Antibody Fv variants against a bacterial helix-hairpin-helix domain-containing protein

The chemical problem at this site was how to cover a mostly helical surface where leucines and alanines sit among small polar side chains, with an arginine at the end of the chain. Burying nonpolar surface is generally favorable, but polar groups buried along with it need partners to replace the water they lose. The target was a bacterial helix-hairpin-helix domain-containing protein, and the binder was an antibody Fv.

Target sequence: MPFSTTERQALLSLKGVGPKVIERLEQLGFHSLADLKNSTVDDITQQAASMVGSTCWKNSPQAKAAIANVLALASTLSLR

Starting design: VH: QVQLQESGPGLVKPSQTLSLTCSFSGFSLTTEYLAVGWIRQPSGKGLEWLAYITDDGSTRYNPSLKSRLTISKDTSKNQVSLKITSVTAADTAVYFCARIAFASFDYWGQGTLVTVSS VL: DIQMTQSTSSLSASVGDRVTITCRASQRISKSVAWYQQKPGKAVKLLIYYASVLQSGVPSRFSGSGSGTDYTLTISSLQQEDFATYFCQQLSNYSITFGQGTKLEIK

Backbone model:
């Protein structure tokens, strides 16, 4: 299942987060911001690297920053 | 460009209620995943979080002060208000409002000094 | 309630130095940790959010790291404008707490 329209728009507004980043998250089994609640940047970038057969995701500062922004957005759910 | 500005009474007598208003521009508190919070700083001391209110109206308070605090918003005016009841000299501080994004205060007002004195 | 401890209240350094400021949480916390810069009479400025993400407009000489209980802010090469007080902040269980601050002074 894809992210909801509301969550997708919020994700797209983040620096470094485009359709490819969202697609990778969905392929890894993340379908909502709530699904990301207990994840780490390292876990997500390692899983993405394993899935595509490349260390680019694991080693990229830009990819790490993009995923950190995603997790920072997800952390706002804990404000409520 | 995001801007926040505090306004308050400057001087308040002990036992009275302190009322503060945060007026902001460059964003609306109807935008998802945002909040506005209040922080204070007594002279020469650290920062103390007081309260926040989210875009959906959820409110949270510093547990040590919760019984004396009320936060509210007027989204049509881009304002957030804080009341602190039964003030004492310990409530003398500079009061800041700040926007919360990503669980962090990303834009702060300049602060307003409130002195509690008889 | 979660306490954030900055064990160093004041630190002297020179332009060009590498400086590390540490913040310790009283228990394990999420990476919802931020670092702020405050100069006298000025609005507080966010430097780092989510432990390690650099805020837009903040120079790349600033970086953050940490997990669990230990979090750090690093300034790789101090500049004249970096002399200020630095605070860490956490958000956990709907509660926000700040470290006591570390004042960075010219040696």
């Amino acid at each position: 299942m894809p992210f909801s329209t509301t969550e997708r728009q919020a994700l797209l507004s983040l620096k470094g987060v485009g359709p490819k980043v969202i697609e990778r998250l969905e392929q890894l089994g993340f379908h909502s911001l709530a699904d990301l609640k207990n994840s780490t940047v390292d876990d997500i970038t390692q899983q993405a690297a394993s899935m595509v057969g490349s260390t680019c995701w694991k080693n990229s500062p830009q990819a790490k920053a993009a995923i950190a922004n995603v997790l920072a957005l997800a952390s706002t759910l804990s404000l409520r | 460009q995001v801007q926040l500005q505090e306004s308050g009474p400057g001087l308040v007598k002990p036992s009275q209620t302190l009322s503060l208003t945060c007026s902001f521009s460059g964003f609306s508190l109807t935008t998802e995943y945002l909040a506005v919070g209040w922080i204070r700083q007594p002279s020469g001391k650290g920062l103390e979080w007081l309260a926040y209110i989210t875009d959906d109206g959820s409110t949270r308070y510093n547990p040590s002060l919760k019984s004396r605090l009320t936060i509210s918003k007027d989204t049509s005016k881009n304002q957030v208000s804080l009341k602190i009841t039964s003030v004492t000299a310990a409530d003398t501080a500079v009061y800041f409002c700040a926007r919360i994004a990503f669980a962090s205060f990303d834009y702060w007002g300049q602060g307003t000094l409130v002195t509690v004195s008889s | 309630d979660i306490q954030m401890t900055q064990s160093t209240s004041s630190l002297s350094a020179s332009v060009g130095d590498r400086v590390t400021i540490t913040c310790r949480a009283s228990q394990r916390i999420s990476k919802s940790v931020a670092w702020y810069q405050q100069k006298p009479g000025k609005a507080v400025k966010l430097l780092i959010y989510y432990a390690s993400v650099l805020q837009s407009g903040v120079p790349s000489r600033f970086s953050g790291s940490g997990s669990g209980t230990d979090y750090t802010l690093t300034i790789s090469s101090l500049q004249q404008e970096d002399f200020a007080t630095y605070f860490c902040q956490q958000l956990s269980n709907y509660s926000i707490t700040f470290g006591q601050g570390t004042k960075l002074e010219i040696k």

All structures and effects here came from computational prediction, and none was confirmed by experiment. HC and LC mark the binder's heavy and light chains, numbered sequentially along each chain and not by an antibody scheme. Each variant was made from the working design, meaning the best one up to that point.

In the starting model, HC Y33 and HC F102 lay against a largely nonpolar patch around target L73, while LC Y49, Y50 and V53 covered the helix from target A68 to S75. HC Y52, HC I100, LC L91 and LC Y94 surrounded target L79, and HC D55 and D56 formed salt bridges with target R80.

With S to T at HC position 58, predicted binding to the target improved. The serine, in CDR-H2, had made no consistent contact, whereas the threonine grazed target L79 and R80. Threonine keeps the hydroxyl and adds a methyl group, which may have filled a little space or steadied the local backbone, though such light contact does not fully explain the gain. The mutation was carried forward.

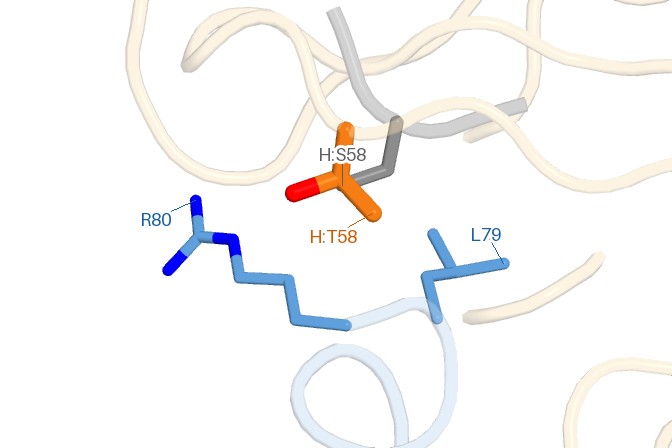
S to T at HC position 58 beside target L79 and R80, with the old side chain in gray, the new one in orange and target residues in blue. The close-ups each come from a single predicted structure, whose polar contacts are dashed; a bond that most other predictions lack is treated as absent in the text.

Also in CDR-H2, T to Y at HC position 54 greatly weakened predicted binding. The threonine had only brushed target L79, and with tyrosine the complex could not be modelled reliably, so there were no new contacts to interpret. One possibility is that the ring was too large for this spot in the loop. The working design kept threonine.

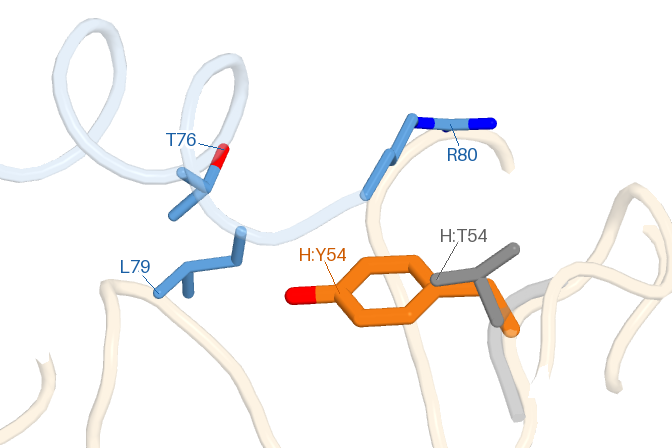
T to Y at HC position 54, with target T76, L79 and R80.

The variant with S to F at LC position 32 was a much weaker predicted hit than the working design. The CDR-L1 serine had been in marginal contact with target S75. Phenylalanine lay against target L73, T76 and L77 instead, and the binder shifted on the target. HC E32 gained salt bridges to target K37 and R80, but HC Y33 lost target A10 and L73, and HC F102 lost target L14. The ring apparently found its contacts at the expense of a better overall fit, and it was dropped.

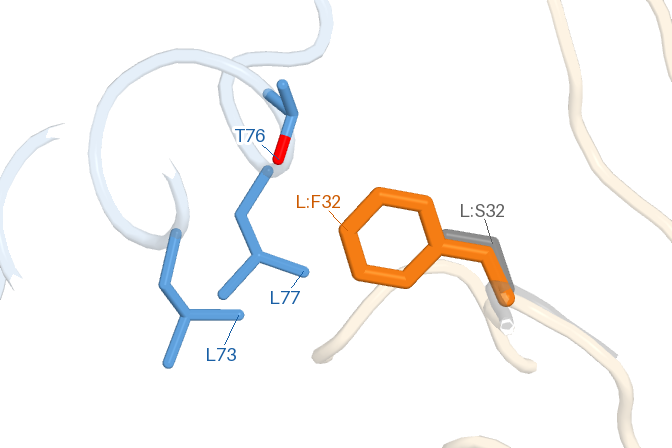
S to F at LC position 32, with the old binder laid onto the new pose near target L73, T76 and L77.

F to L at HC position 102 was predicted to favor complex formation strongly. This CDR-H3 residue touched target L14, A72 and L73 both before and after. Elsewhere, HC T58 settled against target R80, LC S32 hydrogen-bonded to target S75 and LC Y50 reached target A68, while HC I100 lost target L79. Leucine is smaller and more adaptable than a flat ring, so it may have fitted the aliphatic patch better and let the other loops seat. This variant became the working design.

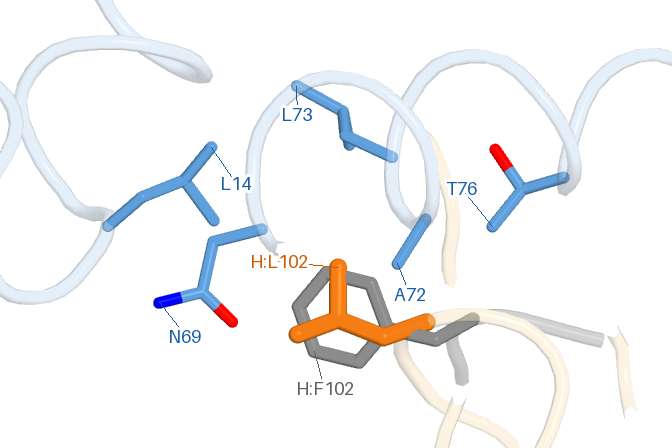
F to L at HC position 102, with target L14, N69, A72, L73 and T76.

With L to I at HC position 102, modelled binding was severely impaired. Isoleucine kept target A72 but lost L14 and L73, and new hydrogen bonds from HC T54 to target R80 and from the HC A103 backbone to target T76 did not compensate. The two side chains are isomers, which points to shape as the cause: isoleucine branches next to the backbone, while leucine carries its bulk farther out. Leucine stayed.

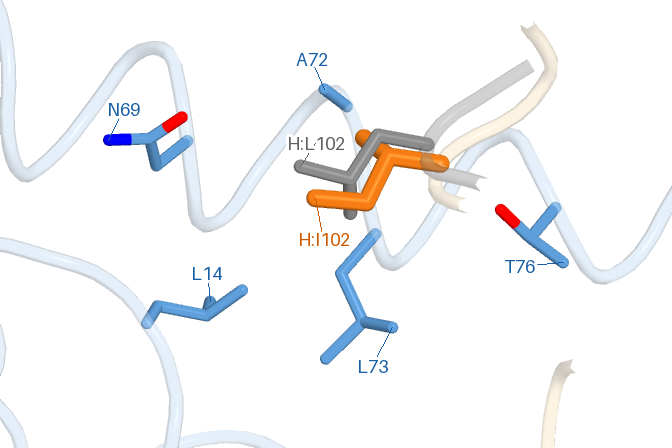
L to I at HC position 102, with target L14, N69, A72, L73 and T76.

In CDR-H2, D to Y at HC position 55 left predicted binding about as it was. The aspartate's salt bridge to target R80 gave way to a tyrosine that hydrogen-bonded to the same arginine and rested against it. Aromatic rings are common partners for arginine, and HC D56 still offered a negative charge next door, so the exchange was plausibly an even one. It was not adopted.

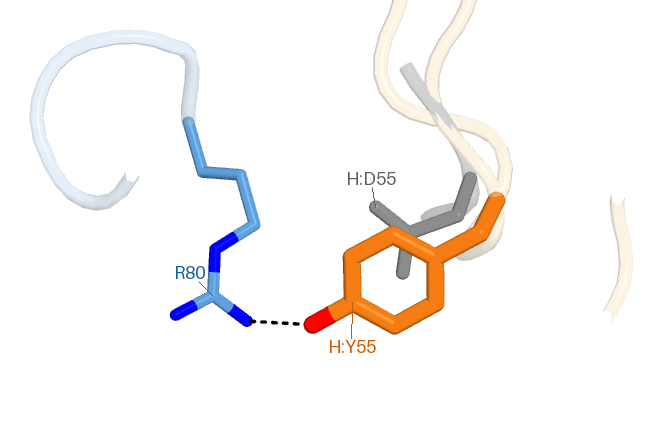
D to Y at HC position 55, with target R80.

The variant with E to P at HC position 32 and Y to R at LC position 94 was a stronger predicted hit than the working design. In CDR-H1, proline touched target T6 as glutamate had, and neighboring HC Y33 gained target L77. In CDR-L3, the tyrosine had spread over target S78, L79 and R80, whereas arginine lay along R80 and hydrogen-bonded to its backbone. Proline may have stiffened its loop, and arginine is a good donor for backbone oxygens, but neither was tried alone, so the credit cannot be divided. Both were carried forward.

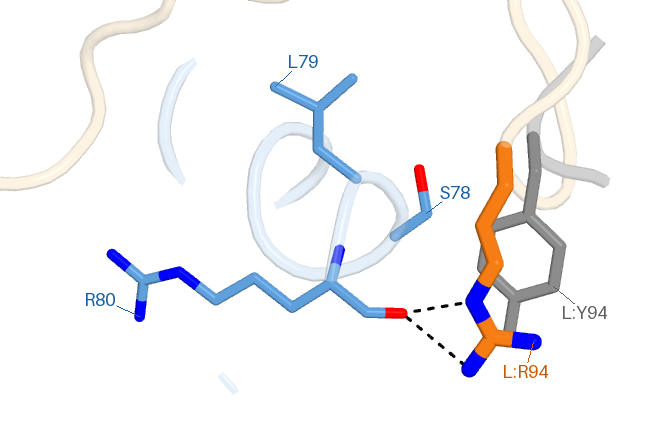
Y to R at LC position 94, with target S78, L79 and R80.

Y to M at LC position 49 disfavored complex formation in the prediction. This framework tyrosine had hydrogen-bonded to target N69. Methionine touched target N69 and A72 without that bond, and HC Y33 lost target L77. A thioether is a poor partner for an asparagine amide, which probably contributed to the decline. Tyrosine was retained.

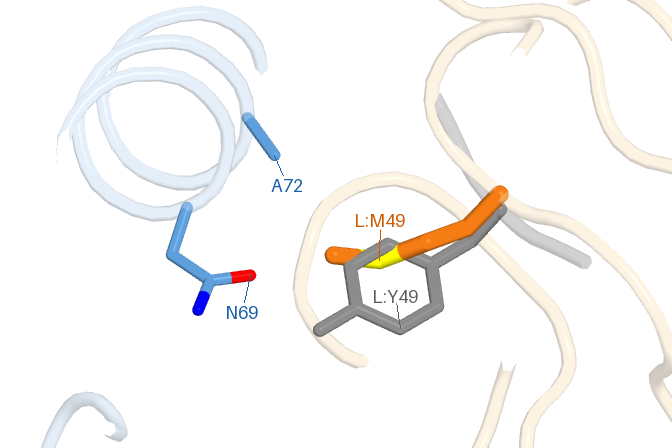
Y to M at LC position 49, with target N69 and A72.

With Y to I at HC position 33, computed binding was essentially preserved. The CDR-H1 tyrosine had spanned target A10, L33, L73, L77 and R80, while isoleucine covered a narrower patch at L73, T76 and L77. HC T54 and I100 gained contact with target L79 and the HC L102 backbone hydrogen-bonded to target T76, although LC R94 no longer lay along target R80. These adjustments may have offset the shorter reach. The working design kept tyrosine.

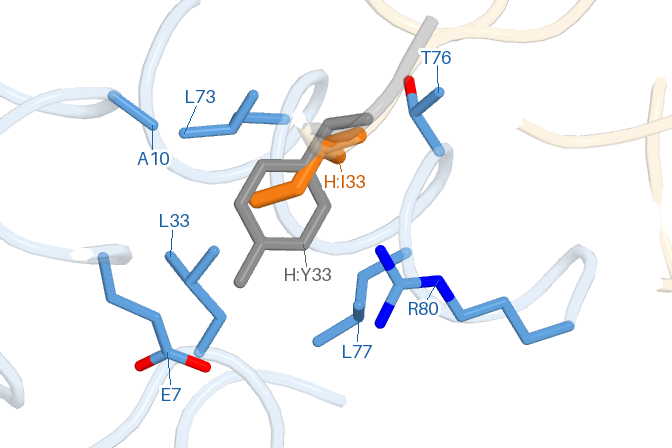
Y to I at HC position 33, with target residues including A10, L33, L73, T76 and L77.

Together, A to S at HC position 103 in CDR-H3 and Y to F at LC position 50 in CDR-L2 left predicted binding about level. The alanine had skimmed target S75 and T76, and serine formed a hydrogen bond to S75. Phenylalanine covered target A68, L71 and A72 just as tyrosine had. That suggests the ring mattered more than its hydroxyl, although opposing effects of the two mutations could have cancelled. Neither was kept.

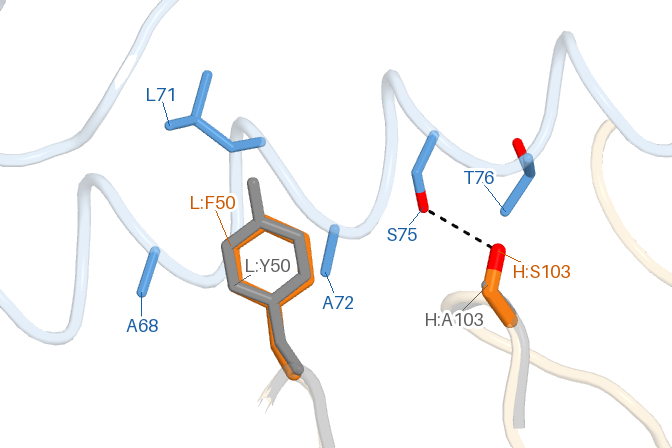
Y to F at LC position 50 and A to S at HC position 103, with target A68, L71, A72, S75 and T76.

The variant with Y to D at LC position 50 was predicted to be a far weaker hit than the working design. Aspartate retained target A72 but lost A68 and L71, and HC Y33 lost target L77. A short, charged side chain covers little of a nonpolar helix face and is costly to pull out of water, which likely explains the size of the drop. It was discarded.

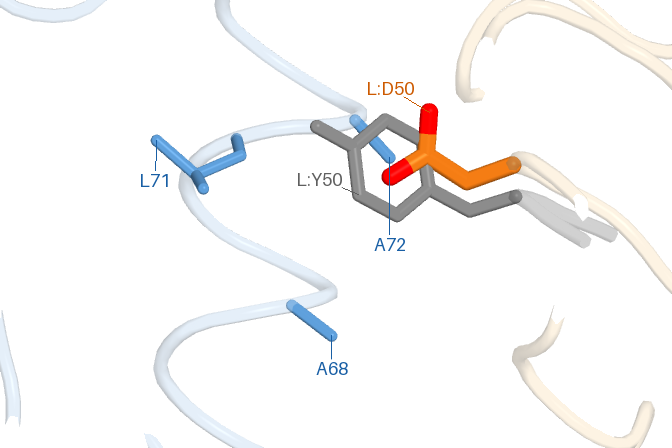
Y to D at LC position 50, with target A68, L71 and A72.

L to I at HC position 102, now in a design carrying HC P32 and LC R94, was computed to disfavor complex formation. This time isoleucine held target L14 as well as A72, and HC T54 gained contact with target R80, but target L73 was lost again. The penalty was clear but smaller than before, consistent with more of the patch staying covered. Leucine remained in place.

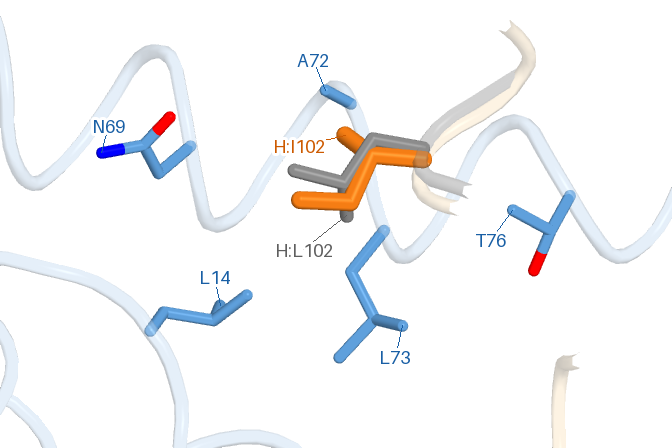
L to I at HC position 102 in the updated working design, with target L14, N69, A72, L73 and T76.

With A to Y at HC position 103 and Y to W at LC position 50, predicted binding was badly impaired. Where alanine had hardly reached the target, the new tyrosine pressed on target S75, T76 and L79 and hydrogen-bonded to S78. Tryptophan kept target A68, L71 and A72 and added S75. However, LC S32 lost its hydrogen bond to target S75, and LC R94 lost its packing against target R80. Two enlarged side chains may have crowded the same stretch of helix, though neither can be blamed individually. The pair was rejected.

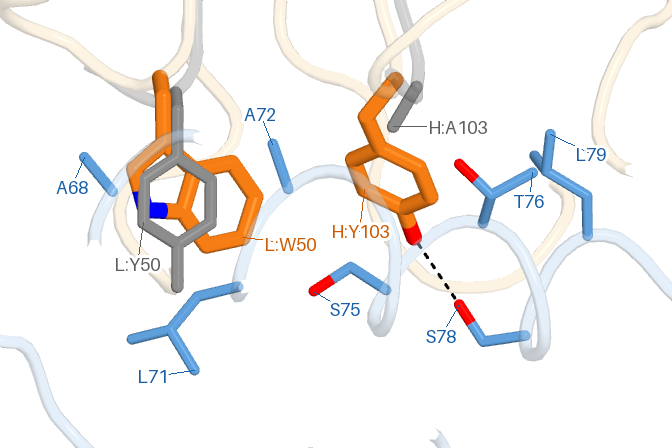
Y to W at LC position 50 and A to Y at HC position 103, with target residues including L71, S75, T76, S78 and L79.

In CDR-L3, N to Y at LC position 93 made no real difference to expected binding. Asparagine had made only glancing contact with target S78, and tyrosine found no lasting partner. The position seemed peripheral enough to accept a ring without profiting from it, and asparagine stayed.

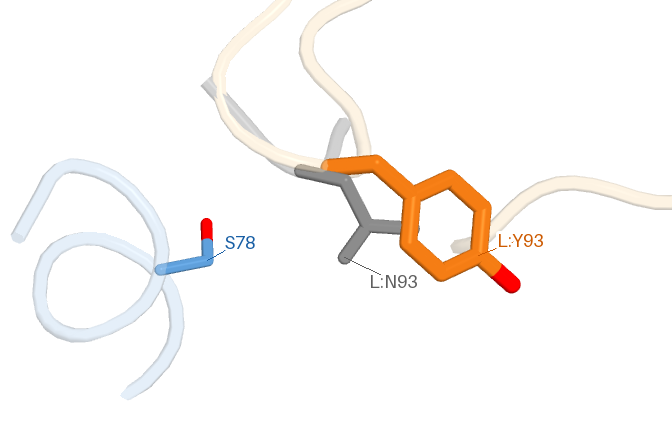
N to Y at LC position 93, with target S78.

The variant with Y to I at LC position 50 was modelled as a weaker hit than the working design. Isoleucine kept target A68 and A72 but lost L71. It cost less than aspartate had, as might be expected on a nonpolar surface, but it apparently lacked the reach of the ring. It was not carried forward.

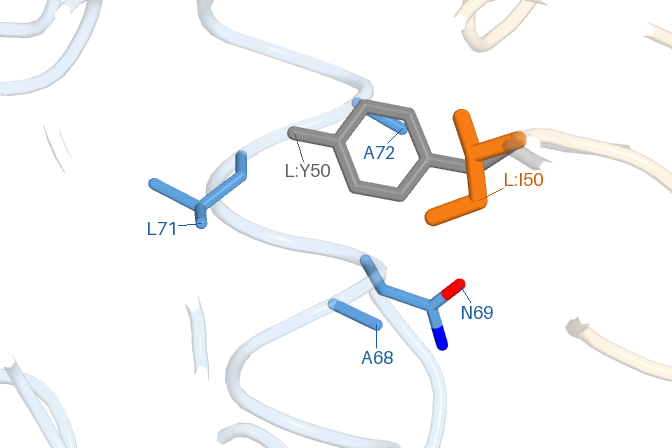
Y to I at LC position 50, with target A68, N69, L71 and A72.

Y to A at HC position 33 was predicted to disfavor complex formation. Alanine touched target L73, T76 and L77, giving up A10, L33 and R80. HC T54 gained target L79, and the backbones of HC L102 and A103 hydrogen-bonded to target T76. Isoleucine here had touched the same residues without penalty, so the contact partners alone do not explain the loss. A lone methyl group probably filled too little space. Tyrosine was kept.

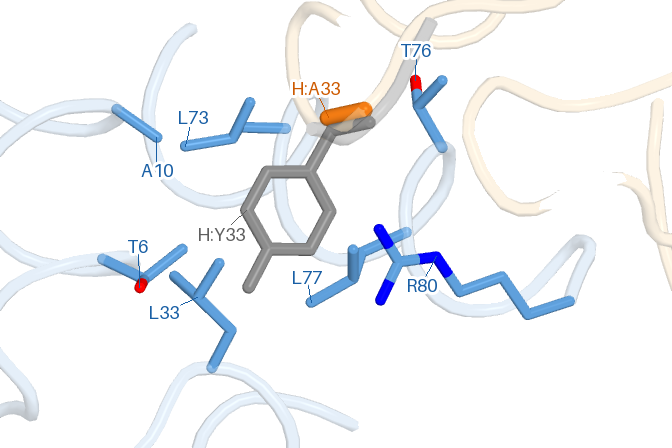
Y to A at HC position 33, with target residues including A10, L33, L73, T76 and L77.

The best design overall carried E to P at HC position 32, S to T at HC position 58, F to L at HC position 102 and Y to R at LC position 94. Its predicted binding was far better than that of the start, and its interface was modelled with confidence.

Final design: VH: QVQLQESGPGLVKPSQTLSLTCSFSGFSLTTPYLAVGWIRQPSGKGLEWLAYITDDGTTRYNPSLKSRLTISKDTSKNQVSLKITSVTAADTAVYFCARIALASFDYWGQGTLVTVSS VL: DIQMTQSTSSLSASVGDRVTITCRASQRISKSVAWYQQKPGKAVKLLIYYASVLQSGVPSRFSGSGSGTDYTLTISSLQQEDFATYFCQQLSNRSITFGQGTKLEIK

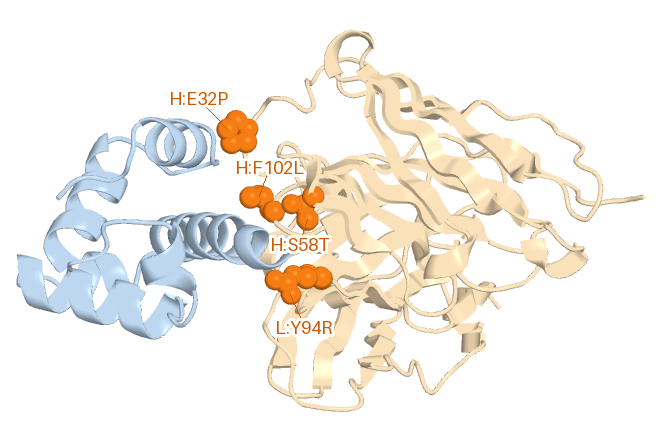
The whole final complex, with the target in pale blue, the binder in pale orange and side chains that differ from the start as orange spheres.

Against this target, the predictions favored well-fitted nonpolar side chains on the helical surface. Leucine at HC 102, facing target L14, A72 and L73, did better than either phenylalanine or isoleucine. HC 33 needed some hydrophobic bulk, which tyrosine or isoleucine supplied. LC 50 favored tyrosine across target A68, L71 and A72, with phenylalanine tolerated in a paired change.

Around that core, the predictions favored polar partners: tyrosine at LC 49 for target N69, a small serine at LC 32 for target S75, and a cluster around target L79 and R80. That cluster combined salt bridges from HC D55 and D56, packing from HC T58 and LC L91, and hydrogen bonds to the target backbone from HC Y52, HC R60 and LC R94. Tyrosine could stand in at HC 55, and the benefit of LC R94 was seen only together with HC P32. The changes the predictions argued against most strongly were aspartate at LC 50, isoleucine at HC 102, a ring at HC 54 or LC 32, and enlarging HC 103 and LC 50 together.